# Fitting a nanobody to the small chain of carbamoyl phosphate synthase

A binder that covers oily side chains must also accommodate the polar groups between them, because burying a hydrogen-bonding group without a partner costs energy. This site, on the glutamine amidotransferase type-1 domain of the carbamoyl phosphate synthase small chain from Deinococcus geothermalis, posed that problem: its helices and loops mixed methionine, leucine and aromatic rings with amides and charges.

Target sequence: RVVLMDFGIKHTIIERLAEVGIEPIVVPAHTTPAQIMALQPHGLFLSNGPGDPAPLEYAHKTAWELMGLLPTFGICLGHQILGLAAGGQTFKMKFGHRGGNQPVKNLLTGNVEITSQNHGYAVDIASIPDGAFVATHVNLNDGTLEGMAHSRYPVFSVQYHPEASPGPHDSRYLFDRFIEEIDAFEGA

Starting nanobody: QVQLVESGGGLVQAGGSLRLSCAASGSISSIYIMGWYRQAPGKERELVAAISLRTGRAYYADSVKGRFTISRDNAKNTVYLQMNSLKPEDTAVYYCAALDGRTREQYWGQGTQVTVSS

The predicted pose of the binder on its target:
């Protein structure tokens, strides 16, 4: 059972979560931490969405309060919200990343992944205090952050859209990783 | 197959302190979150505090932030709620709760009464 905070969630993201055996519970973005916990969640997902993440203070607060309490995965806007929740900053990119041909390096595997992206803001990982998040993915064109993981908690995120990636070595591993983090956290 | 036993409730004057304990027993290897709810007469049960048994990360309701502290002793399978600066509005039955990852069930204790007199 995973609570999905809906900032404008794409239908395909829900499908990808269901395909790995996650039972999704979609809630409005303003749902409070206490209301989320009352649903007896095993994980938290922060969805994609439009616009500047910085004014969404309610979302930063909720993400911060639940960070470390539940396994958490964020995509696109959700990735940016997690960076802000940890005390970091976002910045507006001059042109952004748009299209289905964005090369991203996975720093953990050394592999280059071709990704689908549509965003105008990025997380400044150096702005996140105490090394709370470490980079896991970077854009090969300009070095911007494309993925990060918390140094202590089972929390990770990507800026690109793994649900829309083409190809056989695609983003499905991130959805599999999320269910694996949930299982490990529960002590299975 | 999980039993939760609360203790430490009682009567205390406003401004005073109490420490609640919740000991877990039975098939507890997959319990990963424990916490405290409270229910005052005529009101709904509300989450007060929760703690991850994996990370030690704690959550607090706004009404108790800065006054209550949740903690854990994994060796004893026990969580504690230190309640300081108690107010009459903290009067309630306090229930321990545990979330089990394997069974996907939430388990409850029997509750312990906390009464704060003015």
């Amino acid at each position: 059972r995973v609570v999905l905070m809906d900032f404008g969630i794409k239908h395909t993201i829900i499908e990808r979560l269901a395909e790995v055996g996650i039972e999704p519970i979609v809630v409005p973005a303003h749902t409070t931490p206490a209301q989320i916990m009352a649903l007896q969640p095993h994980g938290l997902f922060l969805s994609n969405g439009p616009g500047d993440p910085a004014p969404l203070e309610y979302a930063h607060k909720t993400a911060w309060e639940l960070m470390g309490l539940l396994p958490t995965f964020g995509i696109c806007l959700g990735h940016q919200i997690l960076g802000l929740a940890a005390g970091g900053q976002t910045f507006k990119m001059k042109f952004g990343h748009r299209g289905g041909n964005q090369p991203v390096k996975n720093l953990l595997t050394g592999n280059v992944e071709i990704t689908s992206q549509n965003h105008g803001y990025a997380v400044d990982i150096a702005s996140i205090p105490d090394g709370a998040f470490v980079a896991t993915h970077v854009n090969l064109n300009d070095g911007t952050l494309e993925g990060m993981a918390h140094s202590r908690y089972p929390v990770f995120s990507v800026q690109y859209h793994p649900e829309a990636s083409p190809g056989p070595h695609d983003s499905r591993y991130l959805f599999d990783r999320f269910i694996e983090e949930i299982d490990a956290f529960e002590g299975a | 197959q999980v039993q939760l036993v609360e203790s430490g409730g009682g009567l205390v004057q406003a401004g005073g302190s109490l420490r609640l304990s919740c000991a877990a027993s039975g098939s507890i290897s997959s319990i990963y979150i424990m916490g405290w709810y409270r229910q005052a007469p005529g009101k709904e049960r509300e989450l007060v505090a929760a703690i991850s048994l994996r990370t030690g990360r704690a959550y607090y309701a706004d009404s108790v932030k800065g006054r209550f502290t949740i903690s854990r002793d994994n060796a004893k399978n026990t969580v504690y709620l230190q309640m300081n600066s108690l107010k009459p509005e903290d009067t309630a039955v306090y229930y321990c709760a545990a979330l089990d990852g394997r069974t996907r069930e939430q388990y409850w204790g029997q509750g312990t009464q906390v009464t704060v007199s003015s």

All structures and binding effects here were computed rather than measured, and may be mistaken. Numbering runs sequentially along each chain, not by an antibody scheme. Each variant was built on and compared with the incumbent, the best design so far.

## Y32F/S52R/L99E

The binder's Tyr32 hydrogen-bonded to the backbone of target Pro41 and lay against target Phe185 and Glu186. Ser52 touched target Leu69, and Leu99 touched target Gln40. These swaps sharply lowered predicted affinity, leaving no reliable complex. Phenylalanine lacks tyrosine's hydrogen-bonding hydroxyl, but either new charge could also have been responsible.

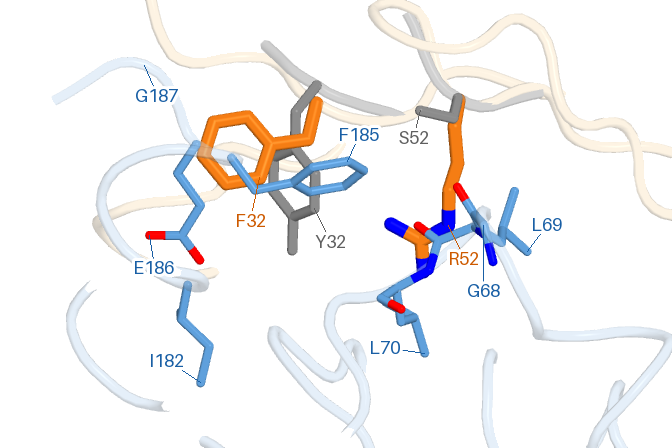
S52R and Y32F overlaid on the incumbent's pose near target Leu69 and Phe185, with old side chains gray, new ones orange and target residues blue. These views use one predicted model apiece and draw its polar contacts as dashes; some don't hold up in repeat predictions, and the text doesn't count them.

## S52W/L99M/R104F

Ser52 and Leu99 met target Leu69 and Gln40, while Arg104 rested on target His42. Modeling suggested much looser binding, with no dependable pose. Tryptophan may have crowded a space suited to serine, though its effect was not isolated.

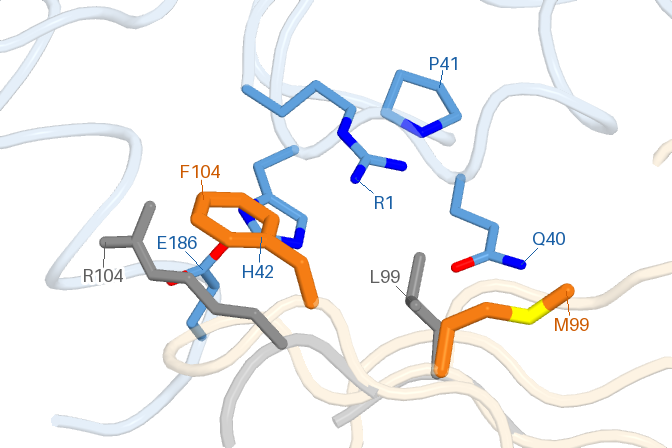
R104F and L99M overlaid on the incumbent's pose near target Gln40 and His42.

## S29G/Y32H/R57N

Ser29 grazed target Glu186, and Tyr32 bonded to target Pro41. Arg57 hydrogen-bonded to the backbone of target Trp64 and Met67. The variant was predicted to bind far more weakly and found no settled placement. The shorter histidine and asparagine perhaps fell short of those backbone partners.

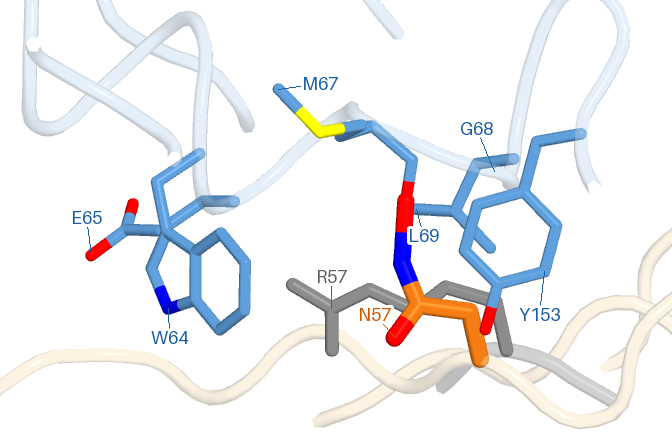
R57N near target Trp64, Met67 and Gly68.

## Y32K/T55M/R57N

Besides Tyr32 and Arg57, these swaps replaced Thr55, which hydrogen-bonded to the backbone of target Gly68 and touched target Tyr153 and Phe185. Predicted binding fell steeply, and no convincing complex emerged. Changing three backbone-binding residues together plausibly removed too much support.

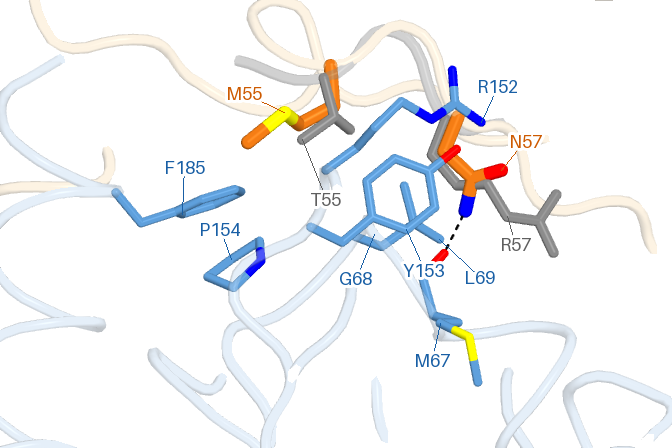
R57N and T55M near target Gly68, Tyr153 and Phe185.

## E105S

Glu105, in the binder's CDR3 loop, had no lasting contact with the target. Serine raised the predicted affinity, and this variant became the incumbent. Ser105 only brushed target Gln40, too little to explain the gain. Removing a negative charge or altering the loop's shape may have helped.

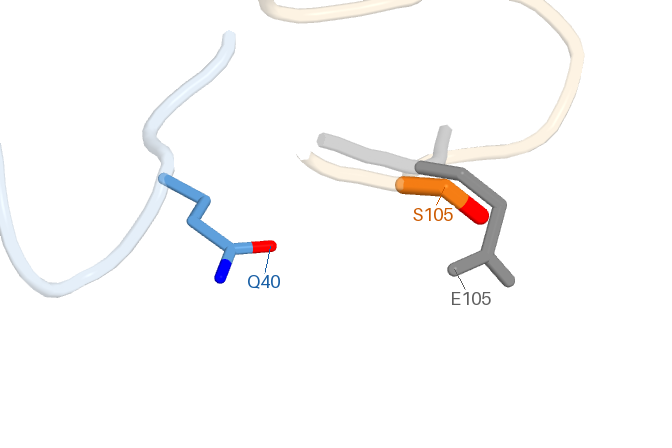
E105S beside target Gln40.

## Y32K/I33L/S105R

Tyr32 bonded to target Pro41 and lay against target His42, Phe185 and Glu186. Ile33 touched target Met37 and Leu69, and Ser105 skimmed target Gln40. The modeled complex suggested looser binding.

Lys32 kept the hydrogen bond and the Phe185 contact but lost His42 and Glu186. Leu33 lost Leu69, and Arg105 found no steady partner. Although the binder's Arg57 gained packing on target Met67 and Leu69, thinner coverage by CDR1 may have outweighed it.

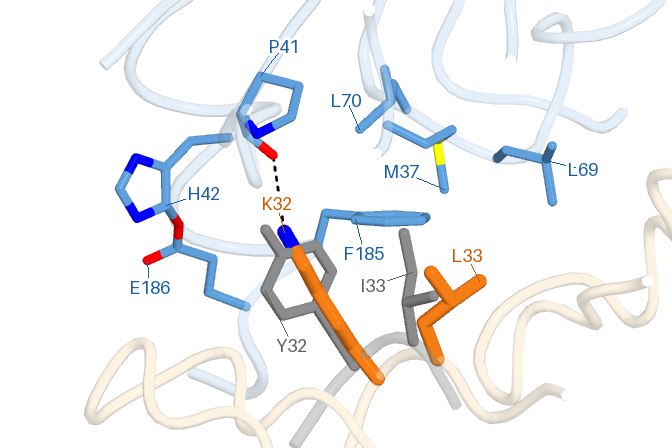
Y32K and I33L near target Met37, Pro41, Leu69 and Phe185.

## S52G/Y59D/R104F

Ser52 touched target Leu69, and Tyr59 lay on target Pro33 and Glu65. Arg104 now formed a salt bridge with target Glu23, despite the like charge of nearby target Arg1. Binding was predicted to weaken greatly, with no trustworthy pose. Losing that bridge and placing an acid near Glu65 were both plausible costs.

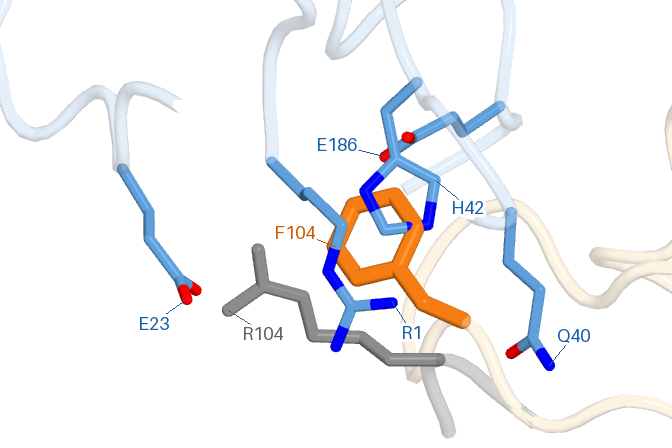
R104F overlaid on the incumbent's pose near target Arg1, Glu23 and His42.

## Y59R/R104N/Q106L

Tyr59 and Arg104 held the same contacts, and Gln106 hydrogen-bonded to target Gln40. Predicted binding dropped heavily, and the model gave no firm arrangement. Asparagine cannot form a salt bridge, nor leucine a side-chain hydrogen bond, but the costs could not be apportioned.

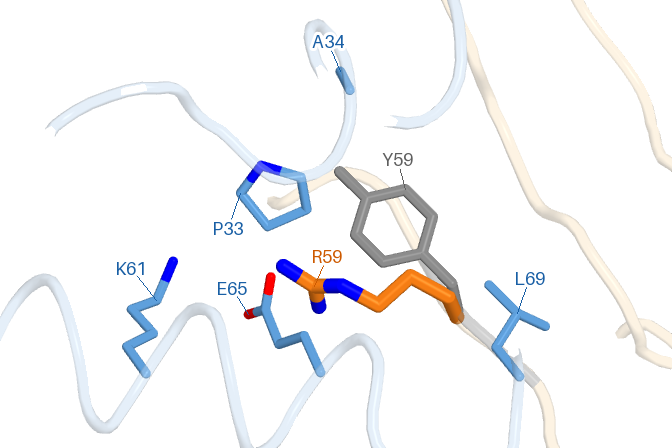
Y59R overlaid on the incumbent's pose near target Pro33, Lys61 and Glu65.

## G101K

Gly101, in CDR3, lightly touched target His42 and Glu186. Lysine lowered predicted affinity by a wide margin. Yet Lys101 lay against Glu186, and its backbone hydrogen-bonded to His42. These added contacts did not explain the loss.

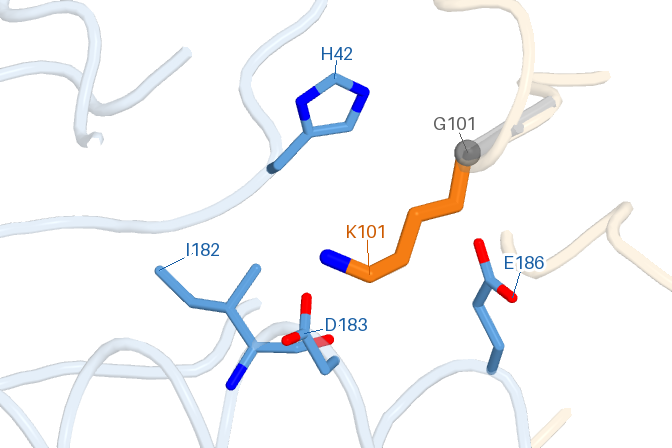
G101K beside target His42 and Glu186.

## Y59G/L99N/G101K

Tyr59 covered target Pro33 and Glu65, Leu99 rested on target Gln40, and Gly101 grazed target His42 and Glu186. Modeling suggested tighter binding, and all three swaps entered the new incumbent.

The pose shifted. Asn99 hydrogen-bonded to target Gln40 and the backbone of target Met37, while Gly59 and Lys101 made only glancing contact. Tyr32 gained a bond to the Gln40 backbone, Ile33 reached target Phe185, and framework Tyr37 met target Ala34. Tyr32 left target Glu186, Leu47 left target Met37, and Ser52 left target Leu69.

Asparagine's amide probably suited polar groups that leucine could only cover, and removing the ring at 59 may have allowed the shift. Neither swap was tried alone, but G101K's effect evidently could not be judged apart from its company.

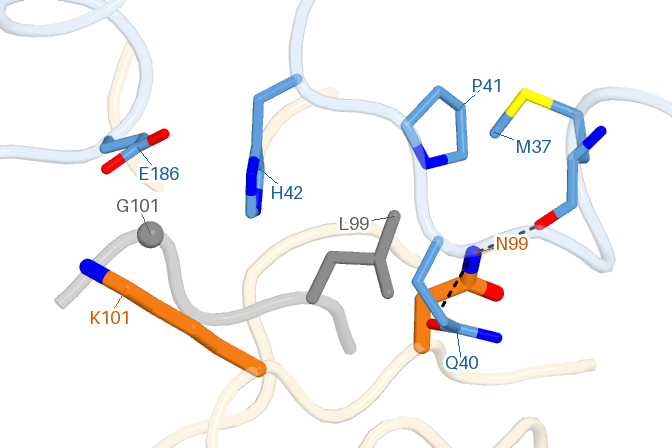
L99N and G101K near target Met37, Gln40, His42 and Glu186.

## N99R

Asn99 linked target Gln40 and the backbone of target Met37. Arginine was predicted to weaken binding severely, and no credible pose remained. It also donates hydrogen bonds, but was probably too long for this spacing.

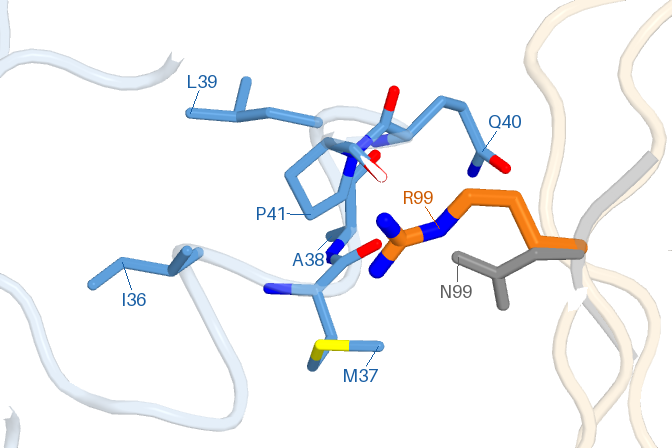
N99R overlaid on the incumbent's pose near target Met37 and Gln40.

## Q106M

Since the shift, Gln106 had only skimmed target Met37, Ala38 and Gln40. With methionine, predicted binding plunged and the placement became uncertain. Such faint contacts did not account for this, though a polar group may have been needed beside Gln40.

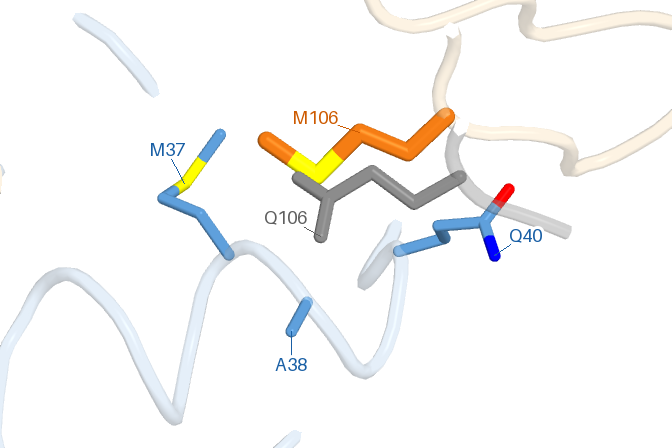
Q106M near target Met37, Ala38 and Gln40.

## R57W/N99H/K101Y

Arg57 now rested on target Pro154, Asn99 bonded to target Met37 and Gln40, and Lys101 brushed target His42 and Glu186. Three aromatic replacements greatly lowered predicted affinity, yielding no reliable complex. Losing Asn99 might have sufficed, although the other rings could have contributed.

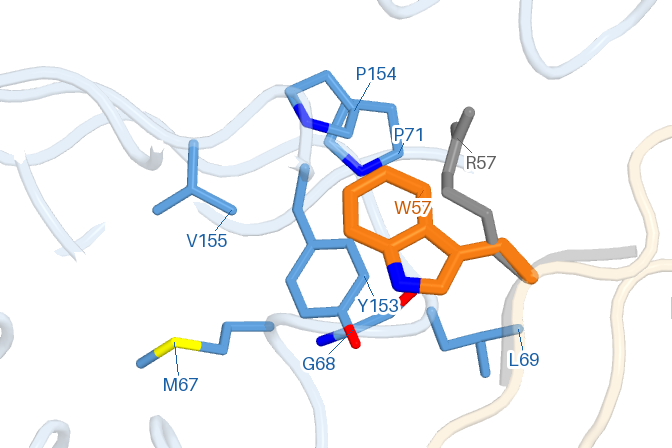
R57W overlaid on the incumbent's pose near target Tyr153 and Pro154.

## S105V

Ser105 lay just within reach of target Gln40. The model suggested that valine left binding about the same, so serine stayed. Val105 made the same faint contact, implying that the hydroxyl mattered little.

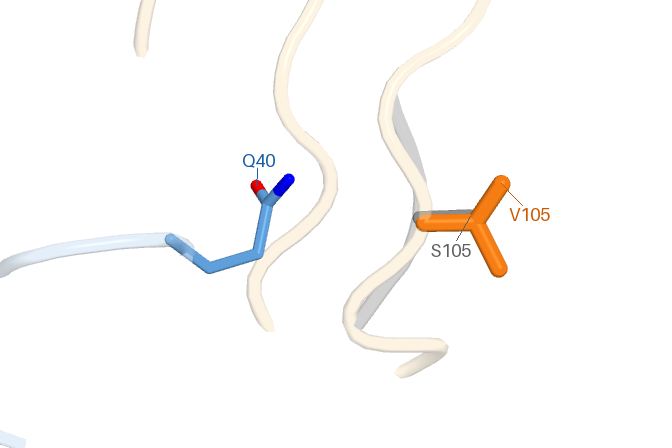
S105V beside target Gln40.

## N99S

This swap shortened Asn99, the partner of target Met37 and Gln40. Serine was predicted to weaken binding markedly, without a well-defined pose. Its hydroxyl probably could not span both partners, which, alongside the arginine result, suggested that length mattered as well as polarity.

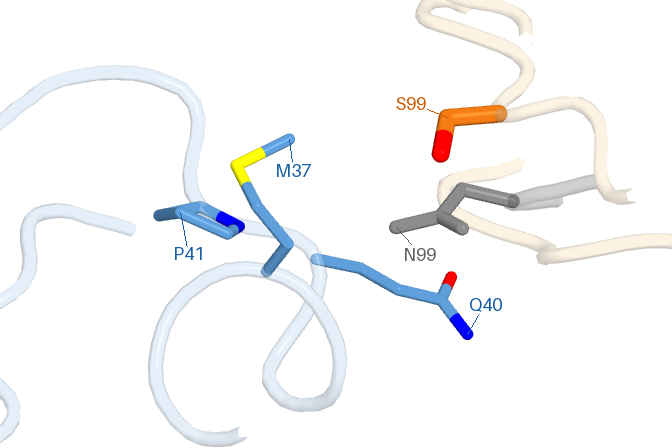
N99S near target Met37, Gln40 and Pro41.

## D100N

Asp100 had only fleeting contact with target Gln40. With asparagine, predicted binding declined steeply and no dependable complex formed. Interface contacts offered no explanation; the carboxylate may have helped shape CDR3.

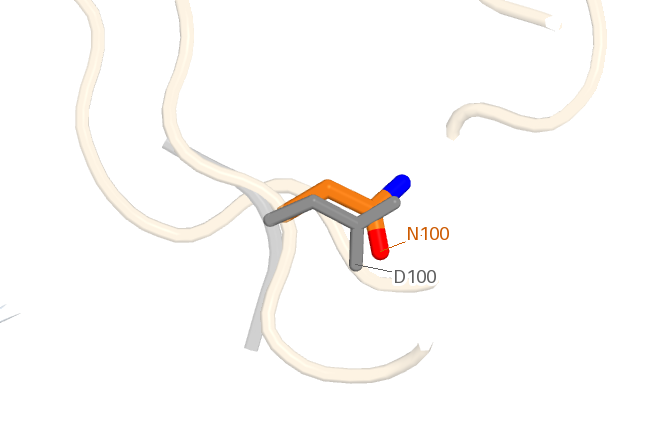
D100N overlaid on the incumbent's pose, with no target residue near enough to draw.

## The resulting design

The best design carried Y59G/L99N/G101K/E105S. It had a confidently modeled interface and was predicted to bind far better than the starting nanobody.

Final sequence: QVQLVESGGGLVQAGGSLRLSCAASGSISSIYIMGWYRQAPGKERELVAAISLRTGRAGYADSVKGRFTISRDNAKNTVYLQMNSLKPEDTAVYYCAANDKRTRSQYWGQGTQVTVSS

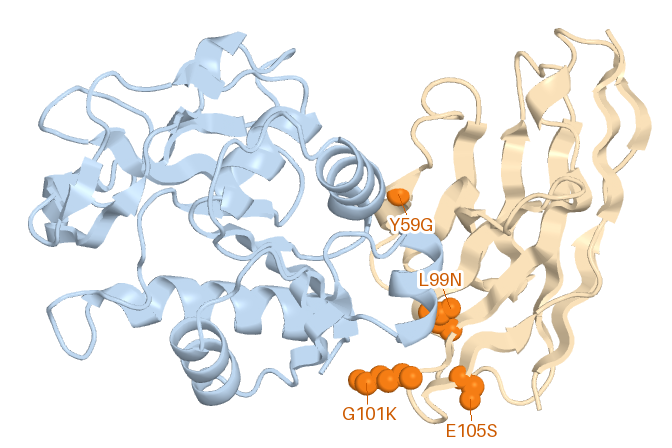
The final complex, with the target pale blue, the binder pale orange and the side chains changed from the start as orange spheres.

## What this target wants

The predictions favored hydrogen bonds to the target's backbone, flanked by hydrophobic packing. The clearest preference was for a short amide at binder position 99, where asparagine joined target Met37 and Gln40. Tyr32 combined a hydroxyl for the backbone of target Gln40 and Pro41 with a ring against target His42 and Phe185. The branched Ile33 covered target Met37, Leu69 and Phe185.

Around these, the small Ser52 met target Phe185, Arg54 bonded to the backbone of target Ala184, and the positive Arg104 paired with target Glu23. The framework contributed too: Tyr37 and Leu47 lay on target Ala34, while Tyr60 and Asp62 hydrogen-bonded to the target helix bearing Trp64 and Glu65. These assignments rested on modeled contacts, since none was tested by a single swap.

The predictions also favored a small neutral residue at 105 and retaining Asp100 and Gln106, despite their slight contacts. They argued against arginine or serine at 99, and against introducing Lys101 without its accompanying swaps.